# Fitting a nanobody to a helix and a strand edge

The edge of a β-strand offers backbone groups that need precisely placed hydrogen-bond partners, while a helix mostly offers side chains. This site on a putative quinol monooxygenase from Vibrio had both, with oily residues lying near charged ones. A nanobody had to cover the former while accommodating the latter.

Target: MSNINIIATLHTSAFSKESVRTAMKTVESLSRLEDGCIKYDLYEISEEFKGLPSTGGDFLVIETWKDQESLDRHAKSEHFLNLVSKFNEEELKITVQIINKLK

Starting nanobody: QVQLVESGGGSVQAGGSLRLSCVASGDTSSIKTFGWFRQAPGKEREGVAALSRTGQITSYADSVKGRFTVSLDNAKNTVYLQMNSLKPEDTALYYCAAGRDAASFGLFEGEFDYWGQGTQVTVSA

Co-folded model of the target and the binder:
């Protein structure tokens, strides 16, 4: 069995960004307490760096889950479902990528 | 009972584009997630992309990130997969899937309840 690694990118609006920041700090804390959560680390994506414009999202979460069952439980968790119900798609969109460590 | 019908497959040269469509019919009000899977000859079926019914959450396999985009027209109960910069390794039978549970964003086929019959995509070098 292999761990499941995820990058979740959060896209917000100018008006929702601070509300999403606050909500995600709660989600980070609660997700780290879930059985099977190995890593759940929230980052803010940097603004323009040395002339390179940002090309995606406002926040990013780097996640590692023990197995598929653990990730499925997270997706059904109260704290995750509360997050997605609090915001409409213009206020919060989440893009999830399943990633694998290169050999 | 939900039926899913894919269309839009075909043959294209590497670097080309195709858009797949999947029309959902029947008792579609229970569907919370749509997904696209693919199966190449001799390989296991793998998740490609998924989209929550609200459009709020999308998921992509690492191999298609930046090239494929999943979208939904709720009024038509139609989910789309826009495939750009196609590569020969994208050659596969592509399946539309639908789940009653929002937890399907991890691209695990066991979380999807309904499946289409598939549409063939062939990418030549």
């Amino acid at each position: 069995m292999s761990n499941i690694n995820i990058i979740a990118t959060l896209h917000t609006s100018a008006f929702s960004k601070e509300s999403v920041r606050t909500a995600m700090k709660t989600v980070e804390s609660l997700s780290r307490l879930e059985d099977g959560c190995i890593k759940y680390d929230l980052y803010e994506i940097s603004e323009e760096f040395k002339g390179l414009p940002s090309t995606g999202g406002d926040f990013l979460v780097i996640e590692t889950w023990k197995d598929q069952e653990s990730l499925d439980r997270h997706a059904k968790s109260e704290h995750f479902l509360n997050l997605v119900s609090k915001f409409n798609e213009e206020e919060l969109k989440i893009t999830v990528q399943i990633i694998n460590k290169l050999k | 009972q939900v039926q899913l019908v894919e269309s839009g497959g075909g043959s294209v040269q590497a670097g080309g584009s195709l858009r797949l469509s999947c029309v959902a019919s029947g008792d579609t009000s229970s569907i919370k997630t749509f997904g696209w899977f693919r199966q190449a000859p001799g390989k296991e079926r793998e998740g490609v992309a998924a989209l929550s019914r609200t459009g709020q959450i999308t998921s992509y396999a690492d191999s298609v990130k930046g090239r494929f985009t999943v979208s939904l027209d709720n009024a038509k109960n139609t989910v789309y997969l826009q495939m750009n910069s196609l590569k020969p390794e994208d050659t596969a039978l592509y399946y539309c899937a639908a789940g009653r549970d929002a937890a399907s964003f991890g691209l695990f086929e066991g979380e999807f309840d309904y499946w289409g019959q598939g549409t063939q995509v062939t990418v030549s070098a």

Every structure here was a computer model, and every binding outcome a prediction rather than a measurement. Residues are numbered sequentially along each chain, not by an antibody scheme.

The nanobody's CDR2 loop and adjoining framework ran along the target strand from Ile94 to Ile98, while CDR3 faced the helical region from Gln68 to Phe80. Each design made one nanobody mutation in the template, the best sequence up to that point.

## Aspartate in place of Gln56

This CDR2 mutation was predicted to be very harmful. Glutamine had hydrogen-bonded to the backbone of the target's Val84, Phe87 and Leu92, whereas the variant could not be docked reliably. Aspartate is shorter and cannot donate hydrogen bonds to backbone carbonyls, a likely explanation.

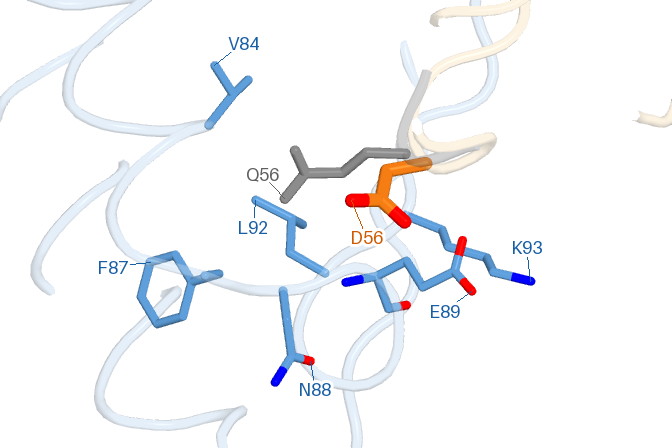
Aspartate in place of Gln56, overlaid on the earlier pose near target Val84, Phe87 and Leu92, with the old side chain gray, the new orange and the target blue. Only one of the repeated predictions is pictured each time, with dashes for its possible hydrogen bonds; the discussion ignores those that don't recur across predictions.

## Aspartate in place of Glu111

Predicted affinity rose with this CDR3 mutation, and the design became the template. Glutamate had pressed against the target's Asp72, another negative charge. Aspartate remained nearby but no longer packed there, and it formed a salt bridge with the target's Lys76. The nanobody's Phe105 also gained contact with target Leu71 and His74. Less crowding between the acids may have helped.

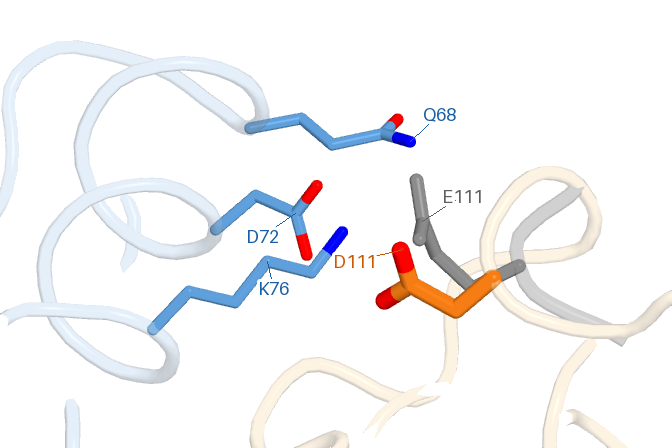
Aspartate in place of Glu111, with target Gln68, Asp72 and Lys76.

## Leucine in place of Ala103

A larger side chain at this CDR3 position was predicted to be harmless but no improvement. Alanine had only grazed the target's Ala75 and Phe80. Leucine settled against Phe80, but the nanobody's Gln56 lost contact with target Asn88 and Glu89, perhaps offsetting the gain. Alanine stayed.

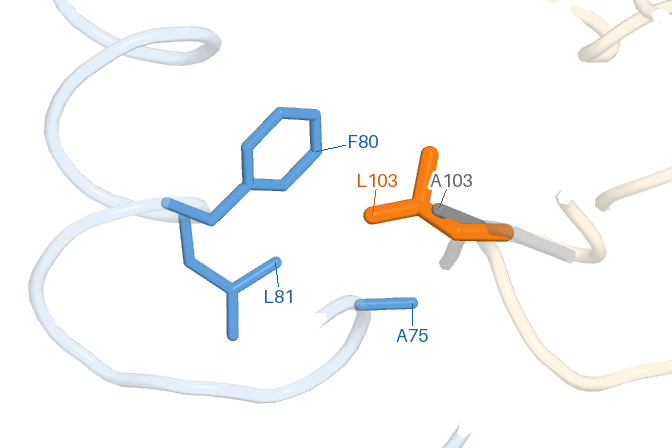
Leucine in place of Ala103, with target Ala75, Phe80 and Leu81.

## Valine in place of Gln56

Predicted affinity fell sharply, and no dependable binding mode emerged. Valine brings no charge, but its hydrocarbon side chain cannot reproduce glutamine's hydrogen bonds to the target's Val84 and Phe87. As with aspartate, the missing donor was a plausible cause.

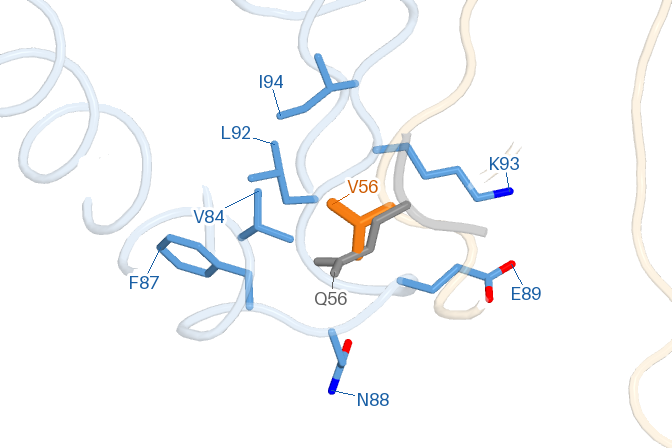
Valine in place of Gln56, with target Val84, Phe87, Asn88 and Glu89.

## Methionine in place of Phe105

This CDR3 mutation left predicted affinity about level and was not kept. Methionine preserved the ring's contacts with the target's Leu71, His74, Ala75 and Phe80, though not Val96. The largely nonpolar patch seemed to accept hydrophobic bulk without requiring an aromatic ring.

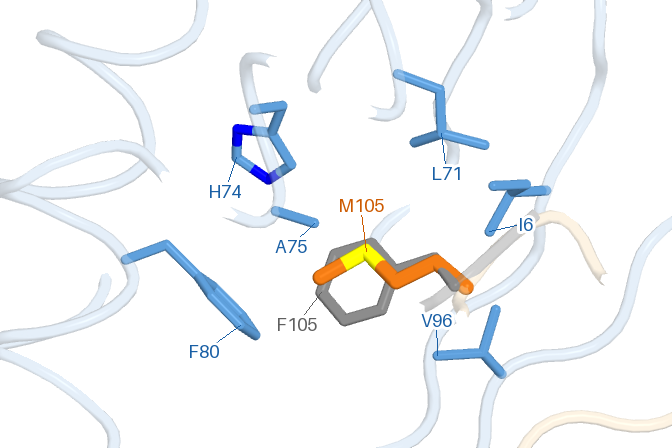
Methionine in place of Phe105, with target Leu71, His74, Ala75, Phe80 and Val96.

## Leucine in place of Gly106

Leucine here in CDR3 was predicted to be helpful and joined Asp111 in the template. Glycine had scarcely reached the target's Leu71 and Ile98, whereas leucine rested against Leu71. Other contacts shifted: the nanobody's Ala103 met target Asp72 and Lys76, its Phe105 left Leu71, and its Tyr60 lost a backbone hydrogen bond to Ile98. A fairly rigid hydrophobic side chain may have covered Leu71 while steadying the loop.

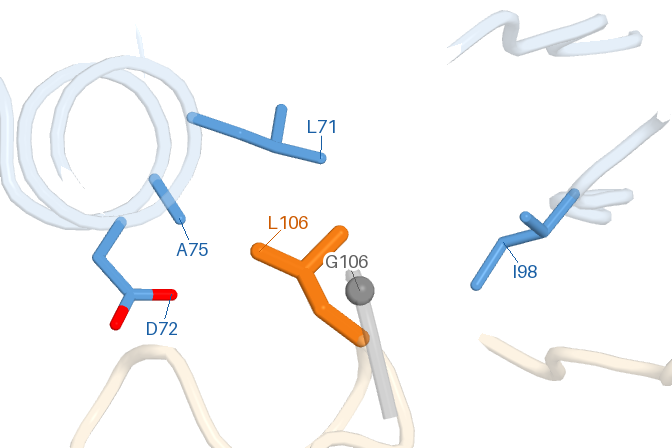
Leucine in place of Gly106, with target Leu71, Asp72, Ala75 and Ile98.

## Alanine in place of Asp111

Predicted affinity held steady, so aspartate remained. In the current template it no longer bridged to the target's Lys76 and merely sat near Asp72. Alanine made no lasting target contact, while the nanobody's Asp101 now lay near Asp72. This suggested that the earlier gain owed more to removing glutamate than to making a salt bridge.

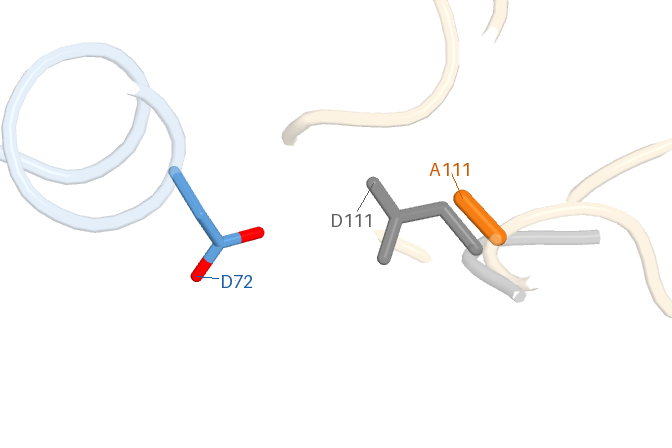
Alanine in place of Asp111, with target Asp72.

## Threonine in place of Gln56

With threonine, predicted affinity was lower. It touched the target's Val84 and kept the main-chain hydrogen bond to Ile94, but glutamine's side-chain bonds to Val84, Phe87 and Leu92 disappeared. Its hydroxyl can donate a hydrogen bond but probably lacked the reach.

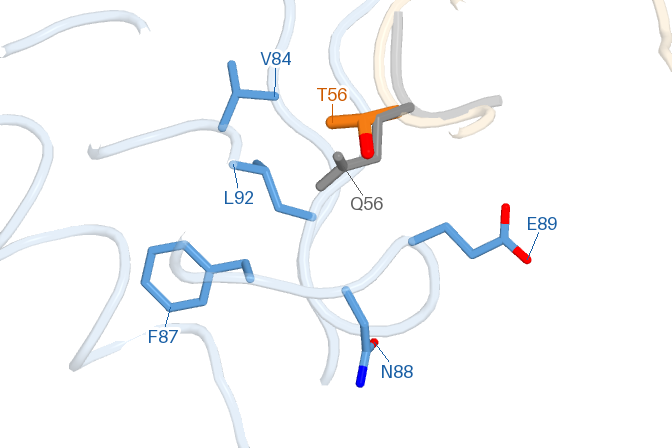
Threonine in place of Gln56, with target Val84, Phe87 and Leu92.

## Valine in place of Phe108

Shrinking this CDR3 residue was predicted to be harmful. Phenylalanine had spanned the target's Ile4, Gln68 and Leu71, while valine reached only Gln68. A new hydrogen bond from the nanobody's Lys65 to target Gln97 apparently could not make up for the lost hydrophobic contact.

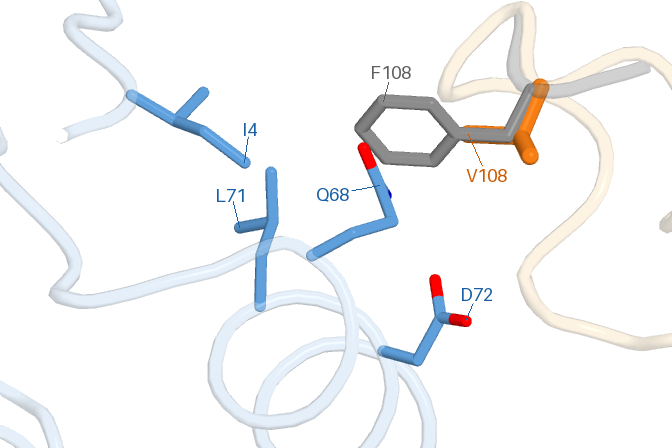
Valine in place of Phe108, with target Ile4, Gln68 and Leu71.

## Aspartate in place of Gly55

This CDR2 mutation brought a steep fall in predicted affinity. Glycine had brushed the target's Glu89 and Lys93. Aspartate lay against nonpolar Val84, and the nanobody's neighboring Gln56 lost its hydrogen bond to that residue's backbone. An awkwardly placed charge and a disturbed Gln56 may have outweighed new contacts with the target's Ile98.

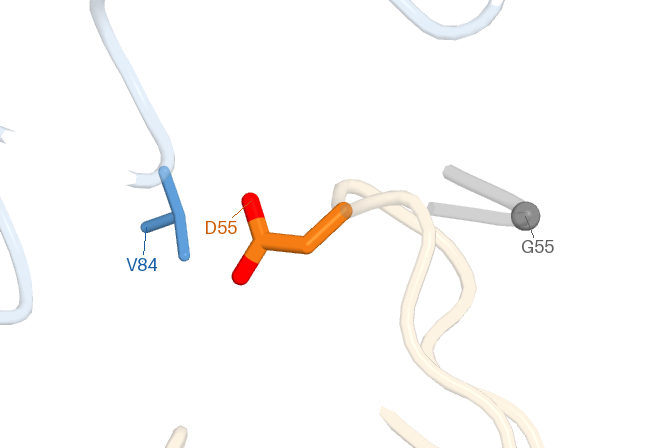
Aspartate in place of Gly55 near target Val84, with the old binder overlaid on the new pose.

## Tyrosine in place of Leu106

Predicted affinity was essentially unchanged, and leucine stayed. Tyrosine kept the contact with the target's Leu71 and added Ile6, Ala75 and Val96, while the nanobody's Ala103 lost touch with target Lys76. The ring fitted, but its wider footprint brought no evident benefit.

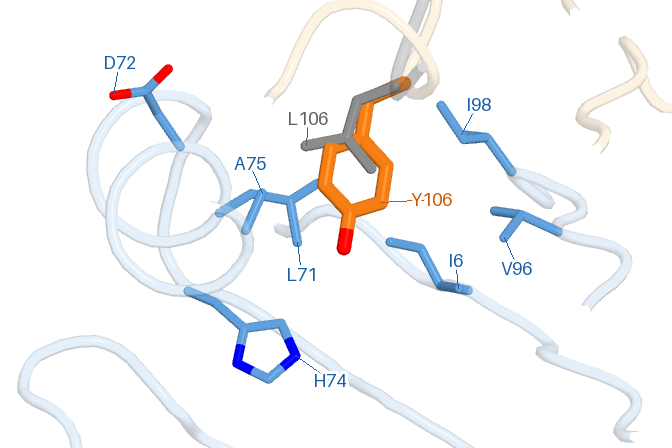
Tyrosine in place of Leu106, with target Ile6, Leu71, Ala75 and Val96.

## Aspartate in place of Phe105

Predicted affinity was far lower, and the complex could not be modeled convincingly. Phenylalanine had nestled against the target's Ala75, Phe80 and Val96. Unlike methionine, aspartate offers little hydrophobic surface, and burying its charge there would probably be costly.

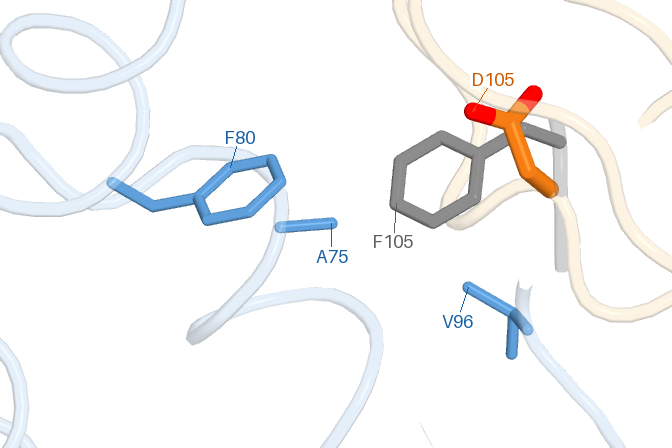
Aspartate in place of Phe105, with target Ala75, Phe80 and Val96.

## Serine in place of Thr58

Removing this CDR2 methyl group was predicted to be harmless, though with no gain to carry forward. Serine kept the backbone pairing with the target's Ile94 and Val96 and the hydrogen bond to Thr95. The methyl appeared dispensable, even though the nanobody's Asp62 lost contact with target Ile99.

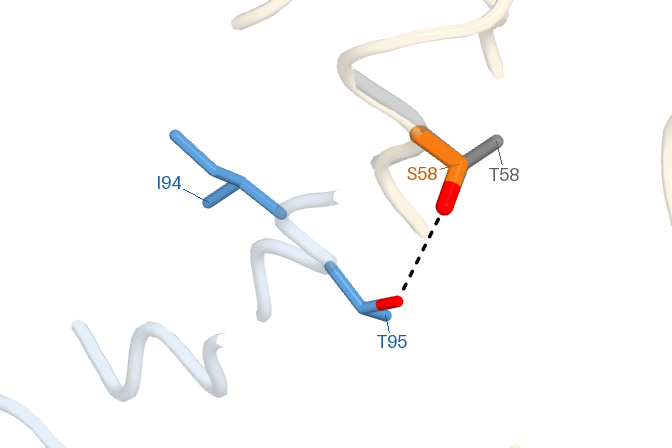
Serine in place of Thr58, with target Ile94 and Thr95.

## Aspartate in place of Ala103

An acid here lowered predicted affinity. Like alanine, it touched the target's Asp72 and Lys76, but it put a negative charge beside Asp72 without forming a salt bridge to Lys76. Repulsion was the likely cost, one that uncharged leucine had avoided in the earlier template.

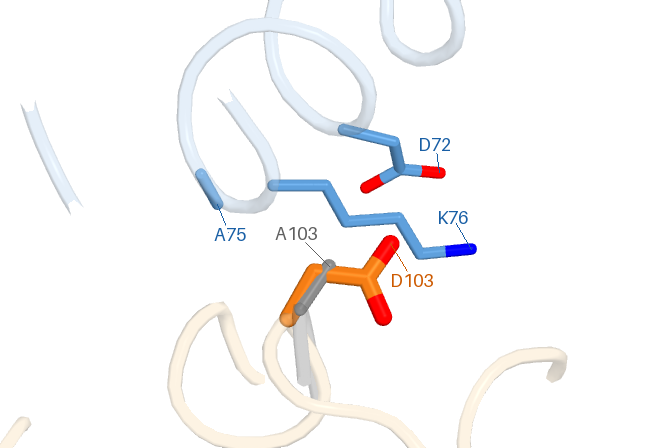
Aspartate in place of Ala103, with target Asp72, Ala75 and Lys76.

## Asparagine in place of Gln56

Shortening the amide side chain was predicted to be harmful. Asparagine still hydrogen-bonded to the backbone of the target's Phe87 and Leu92, but lost the bond to Val84 and the contacts with Asn88 and Glu89. Glutamine's extra methylene evidently mattered.

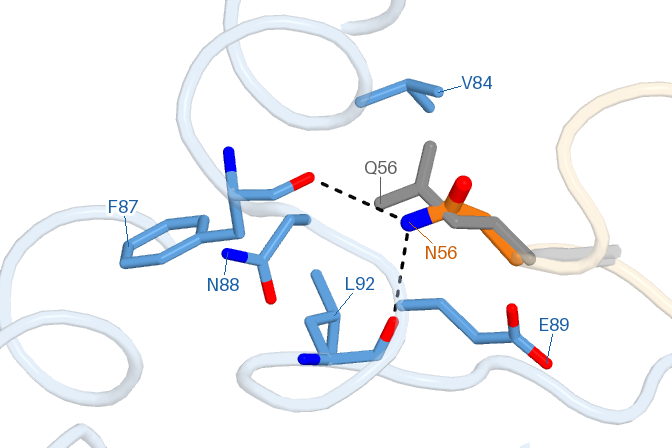
Asparagine in place of Gln56, with target Val84, Phe87, Asn88, Glu89 and Leu92.

## Methionine in place of Leu106

Predicted affinity fell with methionine. It touched the target's Leu71, as leucine had, and added Ile6, so the contacts did not explain the decline. Being more flexible than leucine or tyrosine, it may have been costlier to hold still.

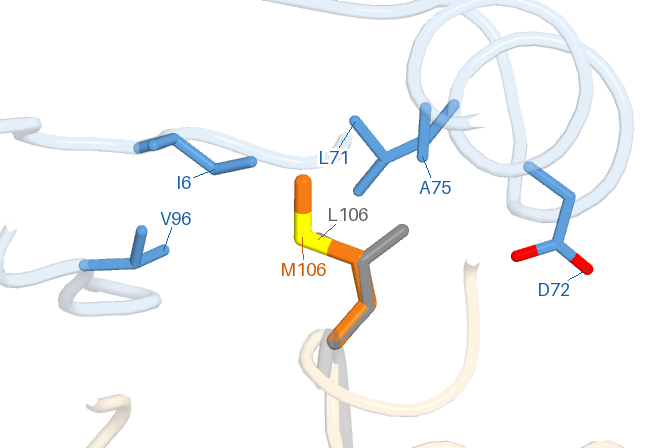
Methionine in place of Leu106, with target Ile6 and Leu71.

## What the predictions favored at this site

The best design carried aspartate in place of Glu111 and leucine in place of Gly106. Its predicted affinity was higher than the starting nanobody's, and its modeled interface was moderately confident.

Final nanobody: QVQLVESGGGSVQAGGSLRLSCVASGDTSSIKTFGWFRQAPGKEREGVAALSRTGQITSYADSVKGRFTVSLDNAKNTVYLQMNSLKPEDTALYYCAAGRDAASFLLFEGDFDYWGQGTQVTVSA

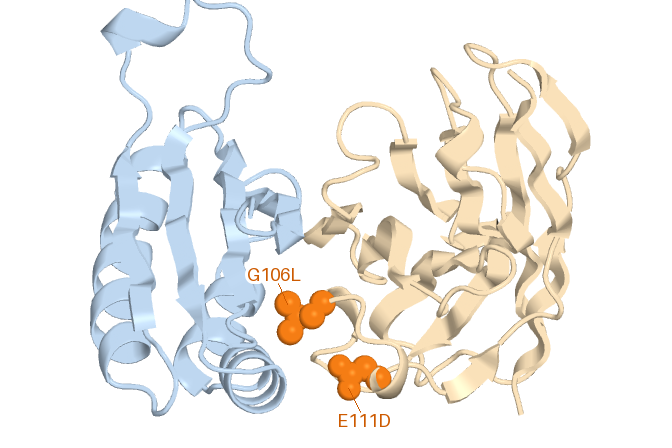
The final complex, with the target pale blue, the nanobody pale orange and the mutated side chains as orange spheres.

In CDR2, the predictions favored Gln56, whose amide reached the target backbone at Val84, Phe87 and Leu92, with glycine beside it at position 55. Either threonine or serine at position 58 supported pairing with the strand edge.

In CDR3, they favored hydrophobic cover: phenylalanine or methionine at 105 against the target's Phe80, leucine or tyrosine at 106 against Leu71, and phenylalanine at 108 reaching Ile4. Near the target's Asp72, they preferred an uncharged residue at 103 and a short one at 111.

The choices predicted to cost affinity, and so to avoid, were shorter side chains at 56, aspartate at 55, 103 or 105, glycine or methionine at 106, valine at 108 and glutamate at 111.